# Shaping a minibinder for a Gemella ribosomal protein domain

Let's begin with a leucine. It sat on a target helix, ringed by lysines and an arginine, and side chains from two binder helices converged on it. The target was a ribosomal protein eL8/eL30/eS12/Gadd45 domain-containing protein from Gemella, and its partner was an 87-residue minibinder.

Target sequence: MIKAYNLLGLMQRAGKLITGEDLITKNLKNNKIKLLVIAEDCGMNTKKKLTDKANFYNVQCIEFSTIENISIAIGRDNRVAVGITDDGFIKKFKQLLEEGGKQ

Starting binder: MLRELLRRLRAARTVRERRRILRELRRRAVRKAREQRLSPERLREARRVFDYIVEQLERQGTRLSGDDPAFMVLQFFEIFFGLSANQ

All the structures and effects I'll describe were computed rather than measured, and real binding may differ.

That leucine was the target's L10. The binder's third helix ran past it toward target R13, A14 and K16, while its fourth helix faced target N6, F89 and K92. Each design put one mutation into the current lead, meaning the best design up to that point, and was compared with it.

## Design 1: Q75→R

Q75, on the binder's fourth helix, rested against target K92 and was changed to arginine. The prediction left the current lead as the better binder. R75 still touched K92, but it brought two positive charges together, and their repulsion probably explained the loss.

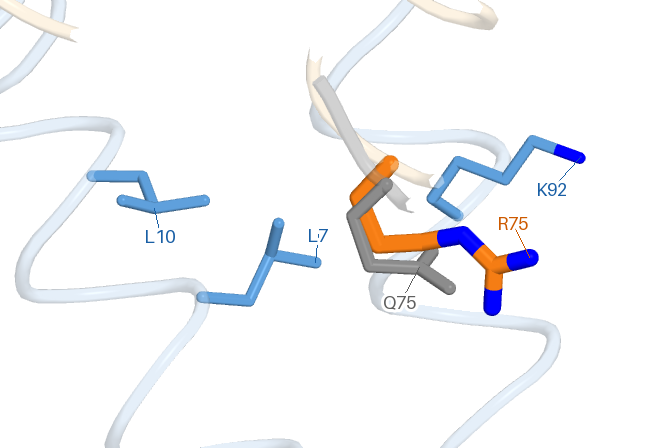
Q75→R is shown with the old side chain in gray, the new one in orange, and target L7, L10 and K92 in blue. Dashes in these pictures mark polar contacts in a single prediction; the text counts only contacts that most of the models share.

## Design 2: M72→R

On the same helix, M72 lay against target N6 and L10, and it became arginine. I'd call that a predicted loser for binding. R72 made a hydrogen bond to N6 but left L10, which suggested that the bond was poor payment for methionine's fit against the leucine.

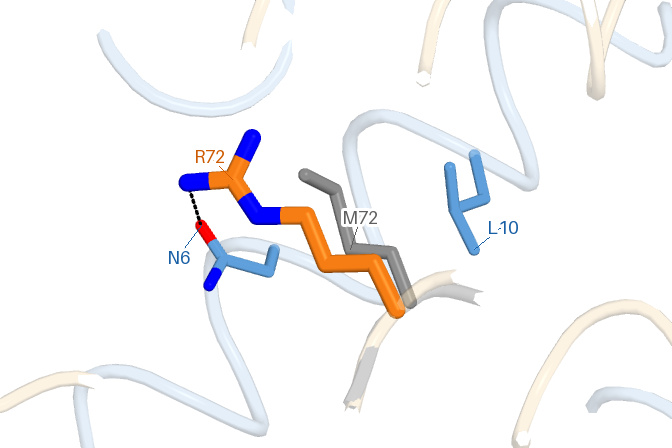
M72→R is shown beside target N6 and L10.

## Design 3: Q75→T

Binder Q75, the neighbor of target K92, next became threonine. The model suggested that this enhanced recognition of the target, and the mutation was carried forward. T75 touched both K92 and L10, although binder I79 lost its contact with K92. Threonine likely helped by offering the leucine a compact, partly nonpolar surface without adding charge beside the lysine.

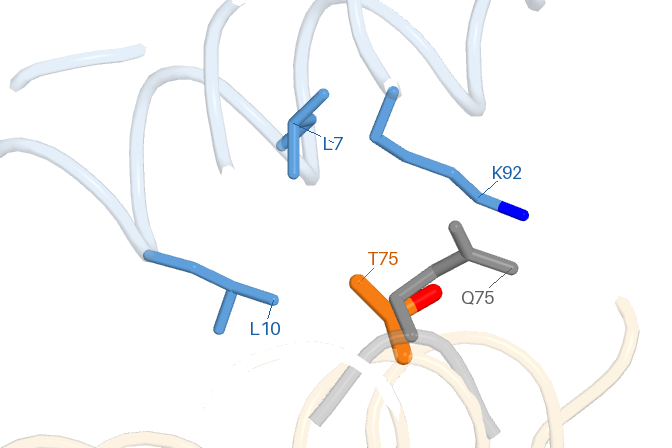
Q75→T is shown with target L7, L10 and K92.

## Design 4: R42→V

On the third helix, binder R42 formed a salt bridge with target D86 while sitting near the similarly charged K16. It was replaced by valine. Against the current lead, the predicted binding outcome was a large loss. V42 made no lasting contact with the target, so any relief from repulsion apparently counted for less than arginine's reach and charge.

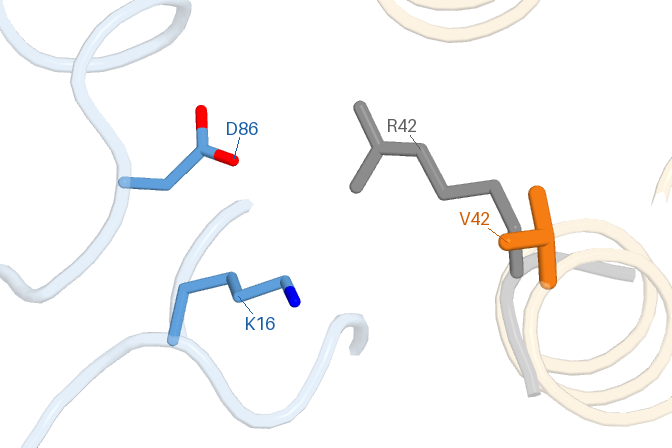
R42→V is shown with target K16 and D86.

## Design 5: F71→L

F71, on the binder's fourth helix, spanned target K3, K92 and L96 before it was changed to leucine. With this mutation made, the current lead was expected to remain the stronger binder. L71 held only K3. Nearby contacts shifted both ways, with binder F80 gaining target F89 and binder M72 losing L10, among others. The smaller side chain probably could not cover what the ring had covered.

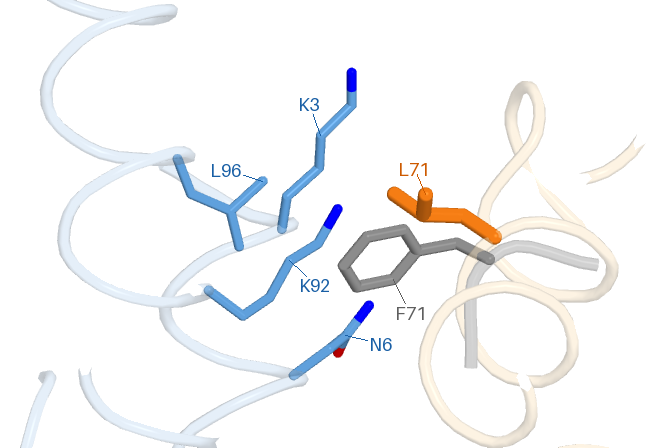
F71→L is shown among target K3, N6, K92 and L96.

## Design 6: E45→Q

Binder E45, on the third helix, made a salt bridge to target K16 and was swapped for glutamine. On the prediction, I'd call this a heavy loser for binding. Q45 only grazed target A14 and K16. Glutamine has nearly the shape of glutamate, which pointed to the missing negative charge as the cause.

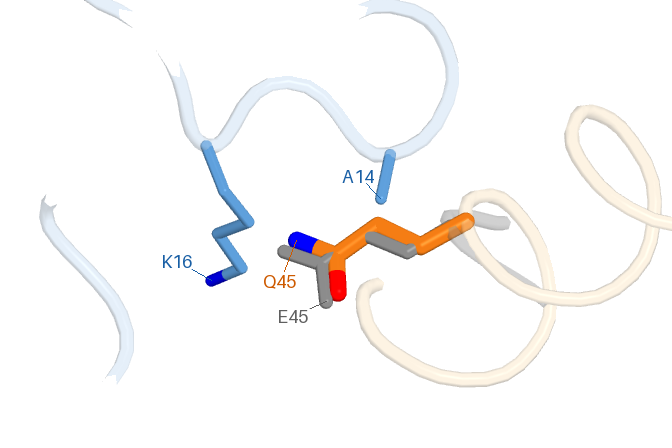
E45→Q is shown next to target A14 and K16.

## Design 7: R42→M

Binder R42, paired with target D86 and close to K16, now became methionine. Our model suggested that this severely hindered recognition. M42 found no stable partner, and binder T75 slipped off target K92. Length without charge seemed unable to stand in for arginine.

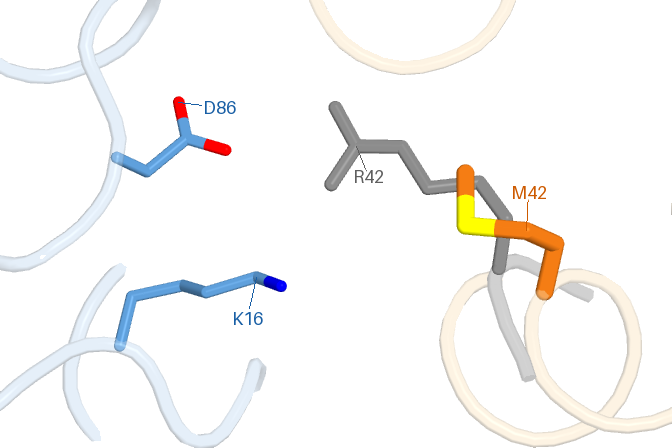
R42→M is shown with target K16 and D86.

## Design 8: I79→Q

I79, on the binder's fourth helix, leaned on target G88 and F89 and was changed to glutamine. The computed binding outcome was a gain, and this design, carrying T75 and Q79, became the current lead.

Q79 kept both contacts and added hydrogen bonds to the backbone of the same residues. They lay at the start of a target helix, where backbone NH groups often lack partners, so an amide plausibly suited the spot. The gain came even though binder R42 lost its salt bridge to D86 and binder T75 lost touch with K92.

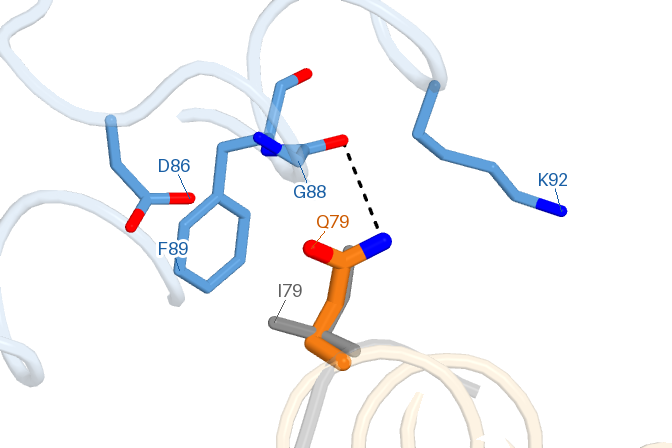
I79→Q is shown with target D86, G88, F89 and K92.

## Design 9: Q79→L

Binder Q79, hydrogen-bonded to the backbone of target G88 and F89, was then replaced by leucine. The current lead was predicted to stay the better binder. L79 still nestled against both residues but could not bond to them, supporting the idea that those hydrogen bonds gave glutamine its advantage.

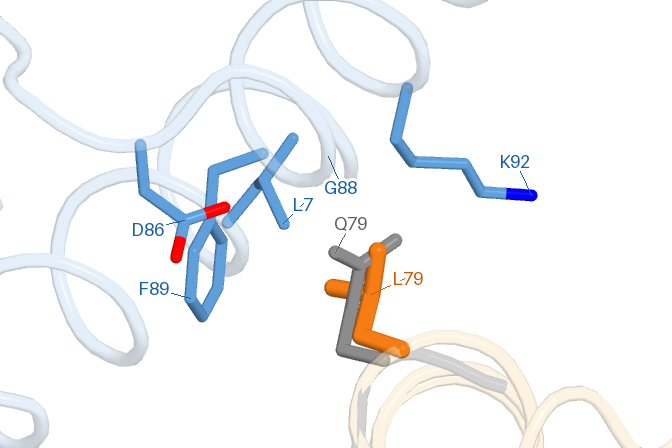
Q79→L is shown with target L7, D86, G88, F89 and K92.

## Design 10: Y52→A

Y52, on the binder's third helix, lay across target G9, L10 and R13, and it was cut back to alanine. I'd call this a loser for predicted binding, by a wide margin. A52 touched only R13, and the binder shifted on the target. Binder Q56 gained a hydrogen bond to that arginine, while R48 and V49 lost their hold on it. The ring had probably seated the binder by filling the space over the tiny glycine.

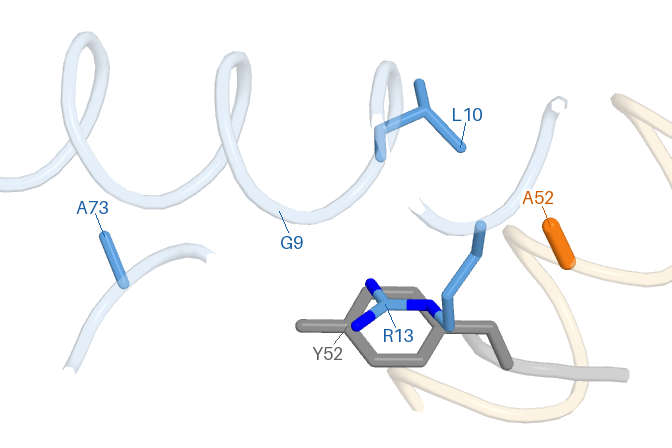
Y52→A is shown with target G9, L10, R13 and A73.

## Design 11: Q79→Y

Tyrosine took the place of binder Q79, which had bonded to the backbone at target G88 and F89. The model suggested that recognition suffered greatly. Y79 made a hydrogen bond to target D86 and touched D86 and F89, but the backbone bonds were gone. The rigid ring likely carried its polar tip away from the groups that glutamine had reached.

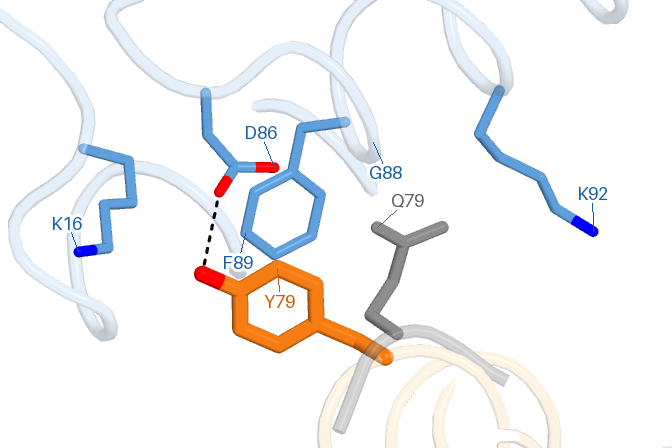
Q79→Y is shown with target K16, D86, G88, F89 and K92.

## Design 12: Y52→R

Binder Y52, which covered target G9, L10 and R13, was changed to arginine. Compared with the current lead, the modelled binding outcome was a large loss. The binder could not be placed reliably, so I can't describe its new contacts. Losing the ring and putting a positive charge near target R13 were both plausible causes.

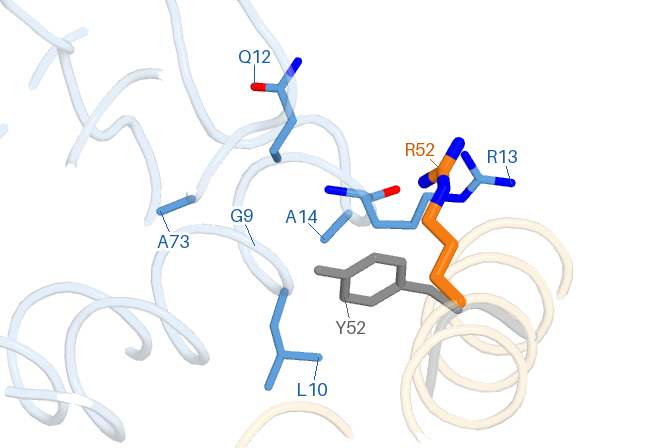
Y52→R is laid onto the earlier design's pose, with target G9, L10, Q12, R13, A14 and A73.

## Design 13: F71→E

In the current lead, binder F71 touched target K3, N6, K92 and L96, and here it became glutamate. With that swap, the current lead was still expected to bind better. E71 kept K3 and formed a salt bridge with K92, but gave up N6 and L96. Even between two lysines, broad coverage seemed to matter more than a complementary charge.

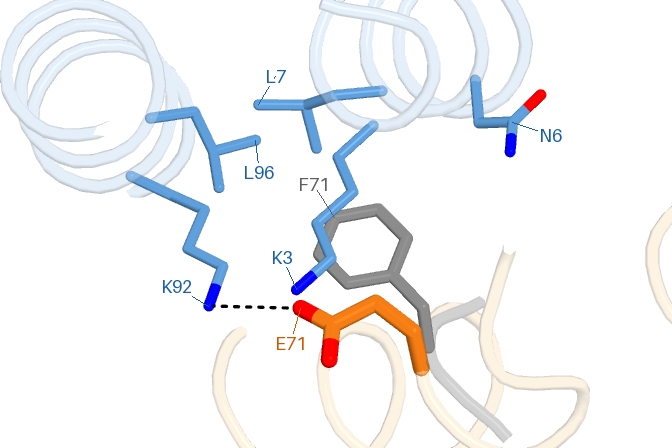
F71→E is shown among target K3, N6, L7, K92 and L96.

## Design 14: M72→L

Binder M72, in contact with target N6 and L10, became leucine. I'd call this a big loser for computed binding. L72 touched the same two residues, while binder V49 gained L10 and binder F71 lost N6. Those contacts did not explain so large a drop. Perhaps the position needed a long, flexible side chain, which would fit arginine's milder loss earlier.

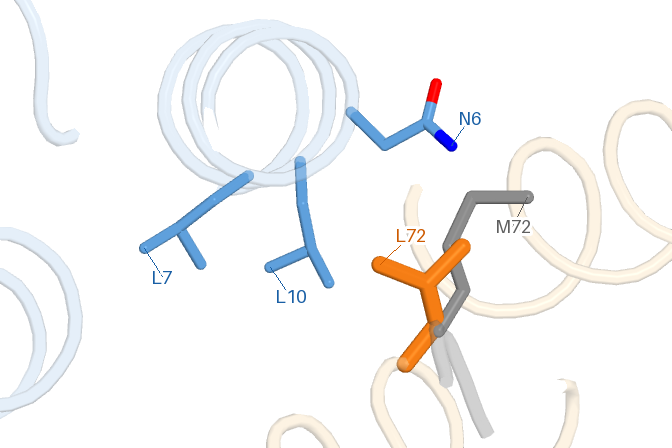
M72→L is shown beside target N6, L7 and L10.

## Design 15: E45→S

Binder E45, the salt-bridge partner of target K16, was shortened to serine. Our model suggested that this hindered recognition. S45 made a hydrogen bond to the backbone of target A14, but that apparently fell short of replacing the charge pair.

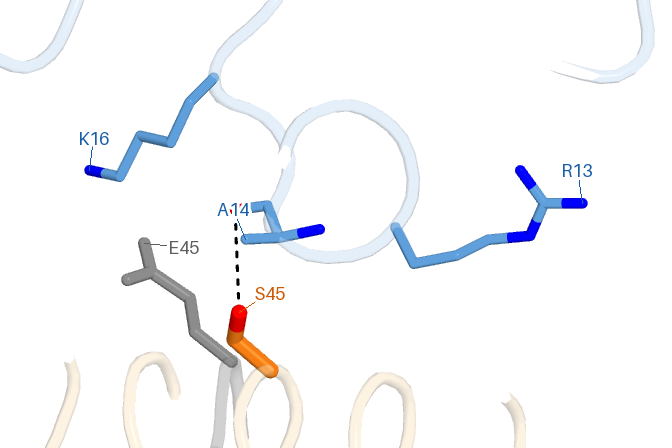
E45→S is shown with target R13, A14 and K16.

## Design 16: E45→Q

Binder E45, still paired with target K16, was changed to glutamine again, this time with Q79 present. The predicted binding outcome against the current lead was a loss, though a less severe one than before. Q45 settled against target A14 with no salt bridge. Binder R48, T75 and F80 picked up contacts, but Q79 lost both its bond and its packing with G88. Once more, the missing charge was the likeliest cause.

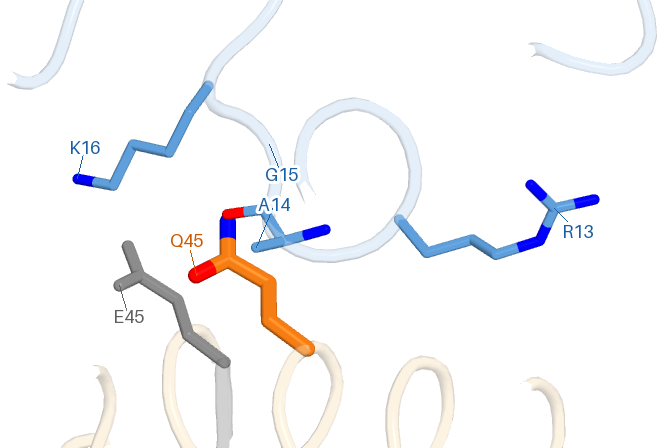
E45→Q is shown with target R13, A14, G15 and K16.

## Design 17: Q79→S

Binder Q79, which touched and bonded to target G88 and F89, became serine. The current lead was predicted to remain by far the better binder. S79 touched only F89 and made neither backbone bond, while binder F71 lost K92 and binder M72 lost L10. Serine was polar but probably too short for the job.

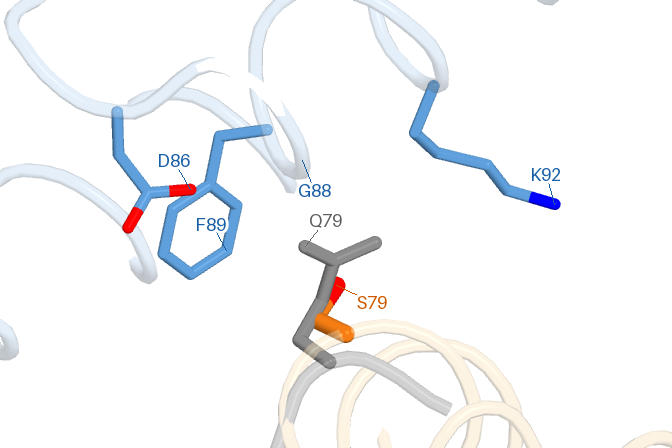
Q79→S is shown with target D86, G88, F89 and K92.

## Design 18: R13→G

The binder's own R13, a loop residue with no persistent target contact, was changed to glycine. I'd call this about neutral for predicted binding, and the current lead was kept. G13 made no lasting contact either, as one might expect away from the interface.

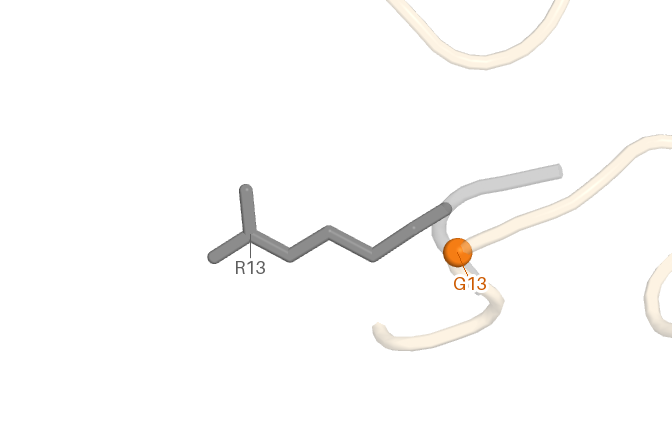
The binder's R13→G is shown with no target residue close enough to be drawn.

## Q75→T and I79→Q together

The best design overall was design 8, which carried Q75→T and I79→Q. It was predicted to bind far better than the start, and its interface was modelled with confidence.

Final binder: MLRELLRRLRAARTVRERRRILRELRRRAVRKAREQRLSPERLREARRVFDYIVEQLERQGTRLSGDDPAFMVLTFFEQFFGLSANQ

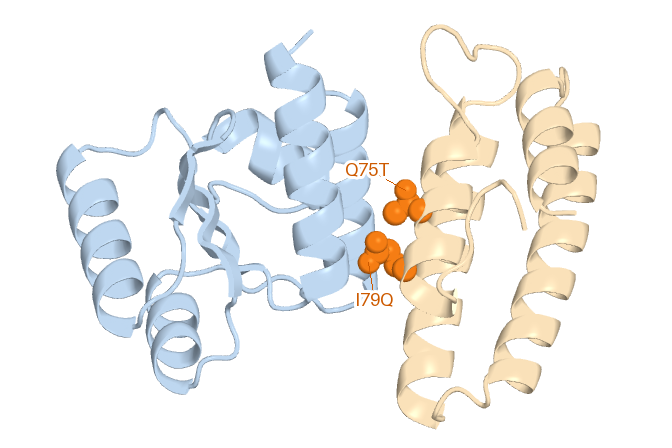
The whole final complex is shown with the target in pale blue, the binder in pale orange, and the side chains from Q75→T and I79→Q as orange spheres.

So what did this target want from a binder? Around target L10, the predictions favored a close fit, with binder Y52 lying over G9, a flexible methionine at 72 and a compact, uncharged threonine at 75. Alongside them, they favored the broad ring of binder F71, spanning target K3 to L96. Binder R48, V49, I53, D67 and E78 also made contacts but were never varied.

At the polar edge, the predictions favored glutamate at binder position 45 to meet target K16, and glutamine at 79 to reach the backbone of target G88 and F89. Arginine was preferred at 42, although that was tested only before Q79 arrived and the salt bridge to D86 disappeared.

They argued against removing either ring at binder positions 52 and 71, putting arginine at 75 beside target K92, or stripping the charge from 42 or 45. They also disfavored side chains at 79 that missed the target's backbone, and even a swap as mild-looking as leucine for methionine at 72.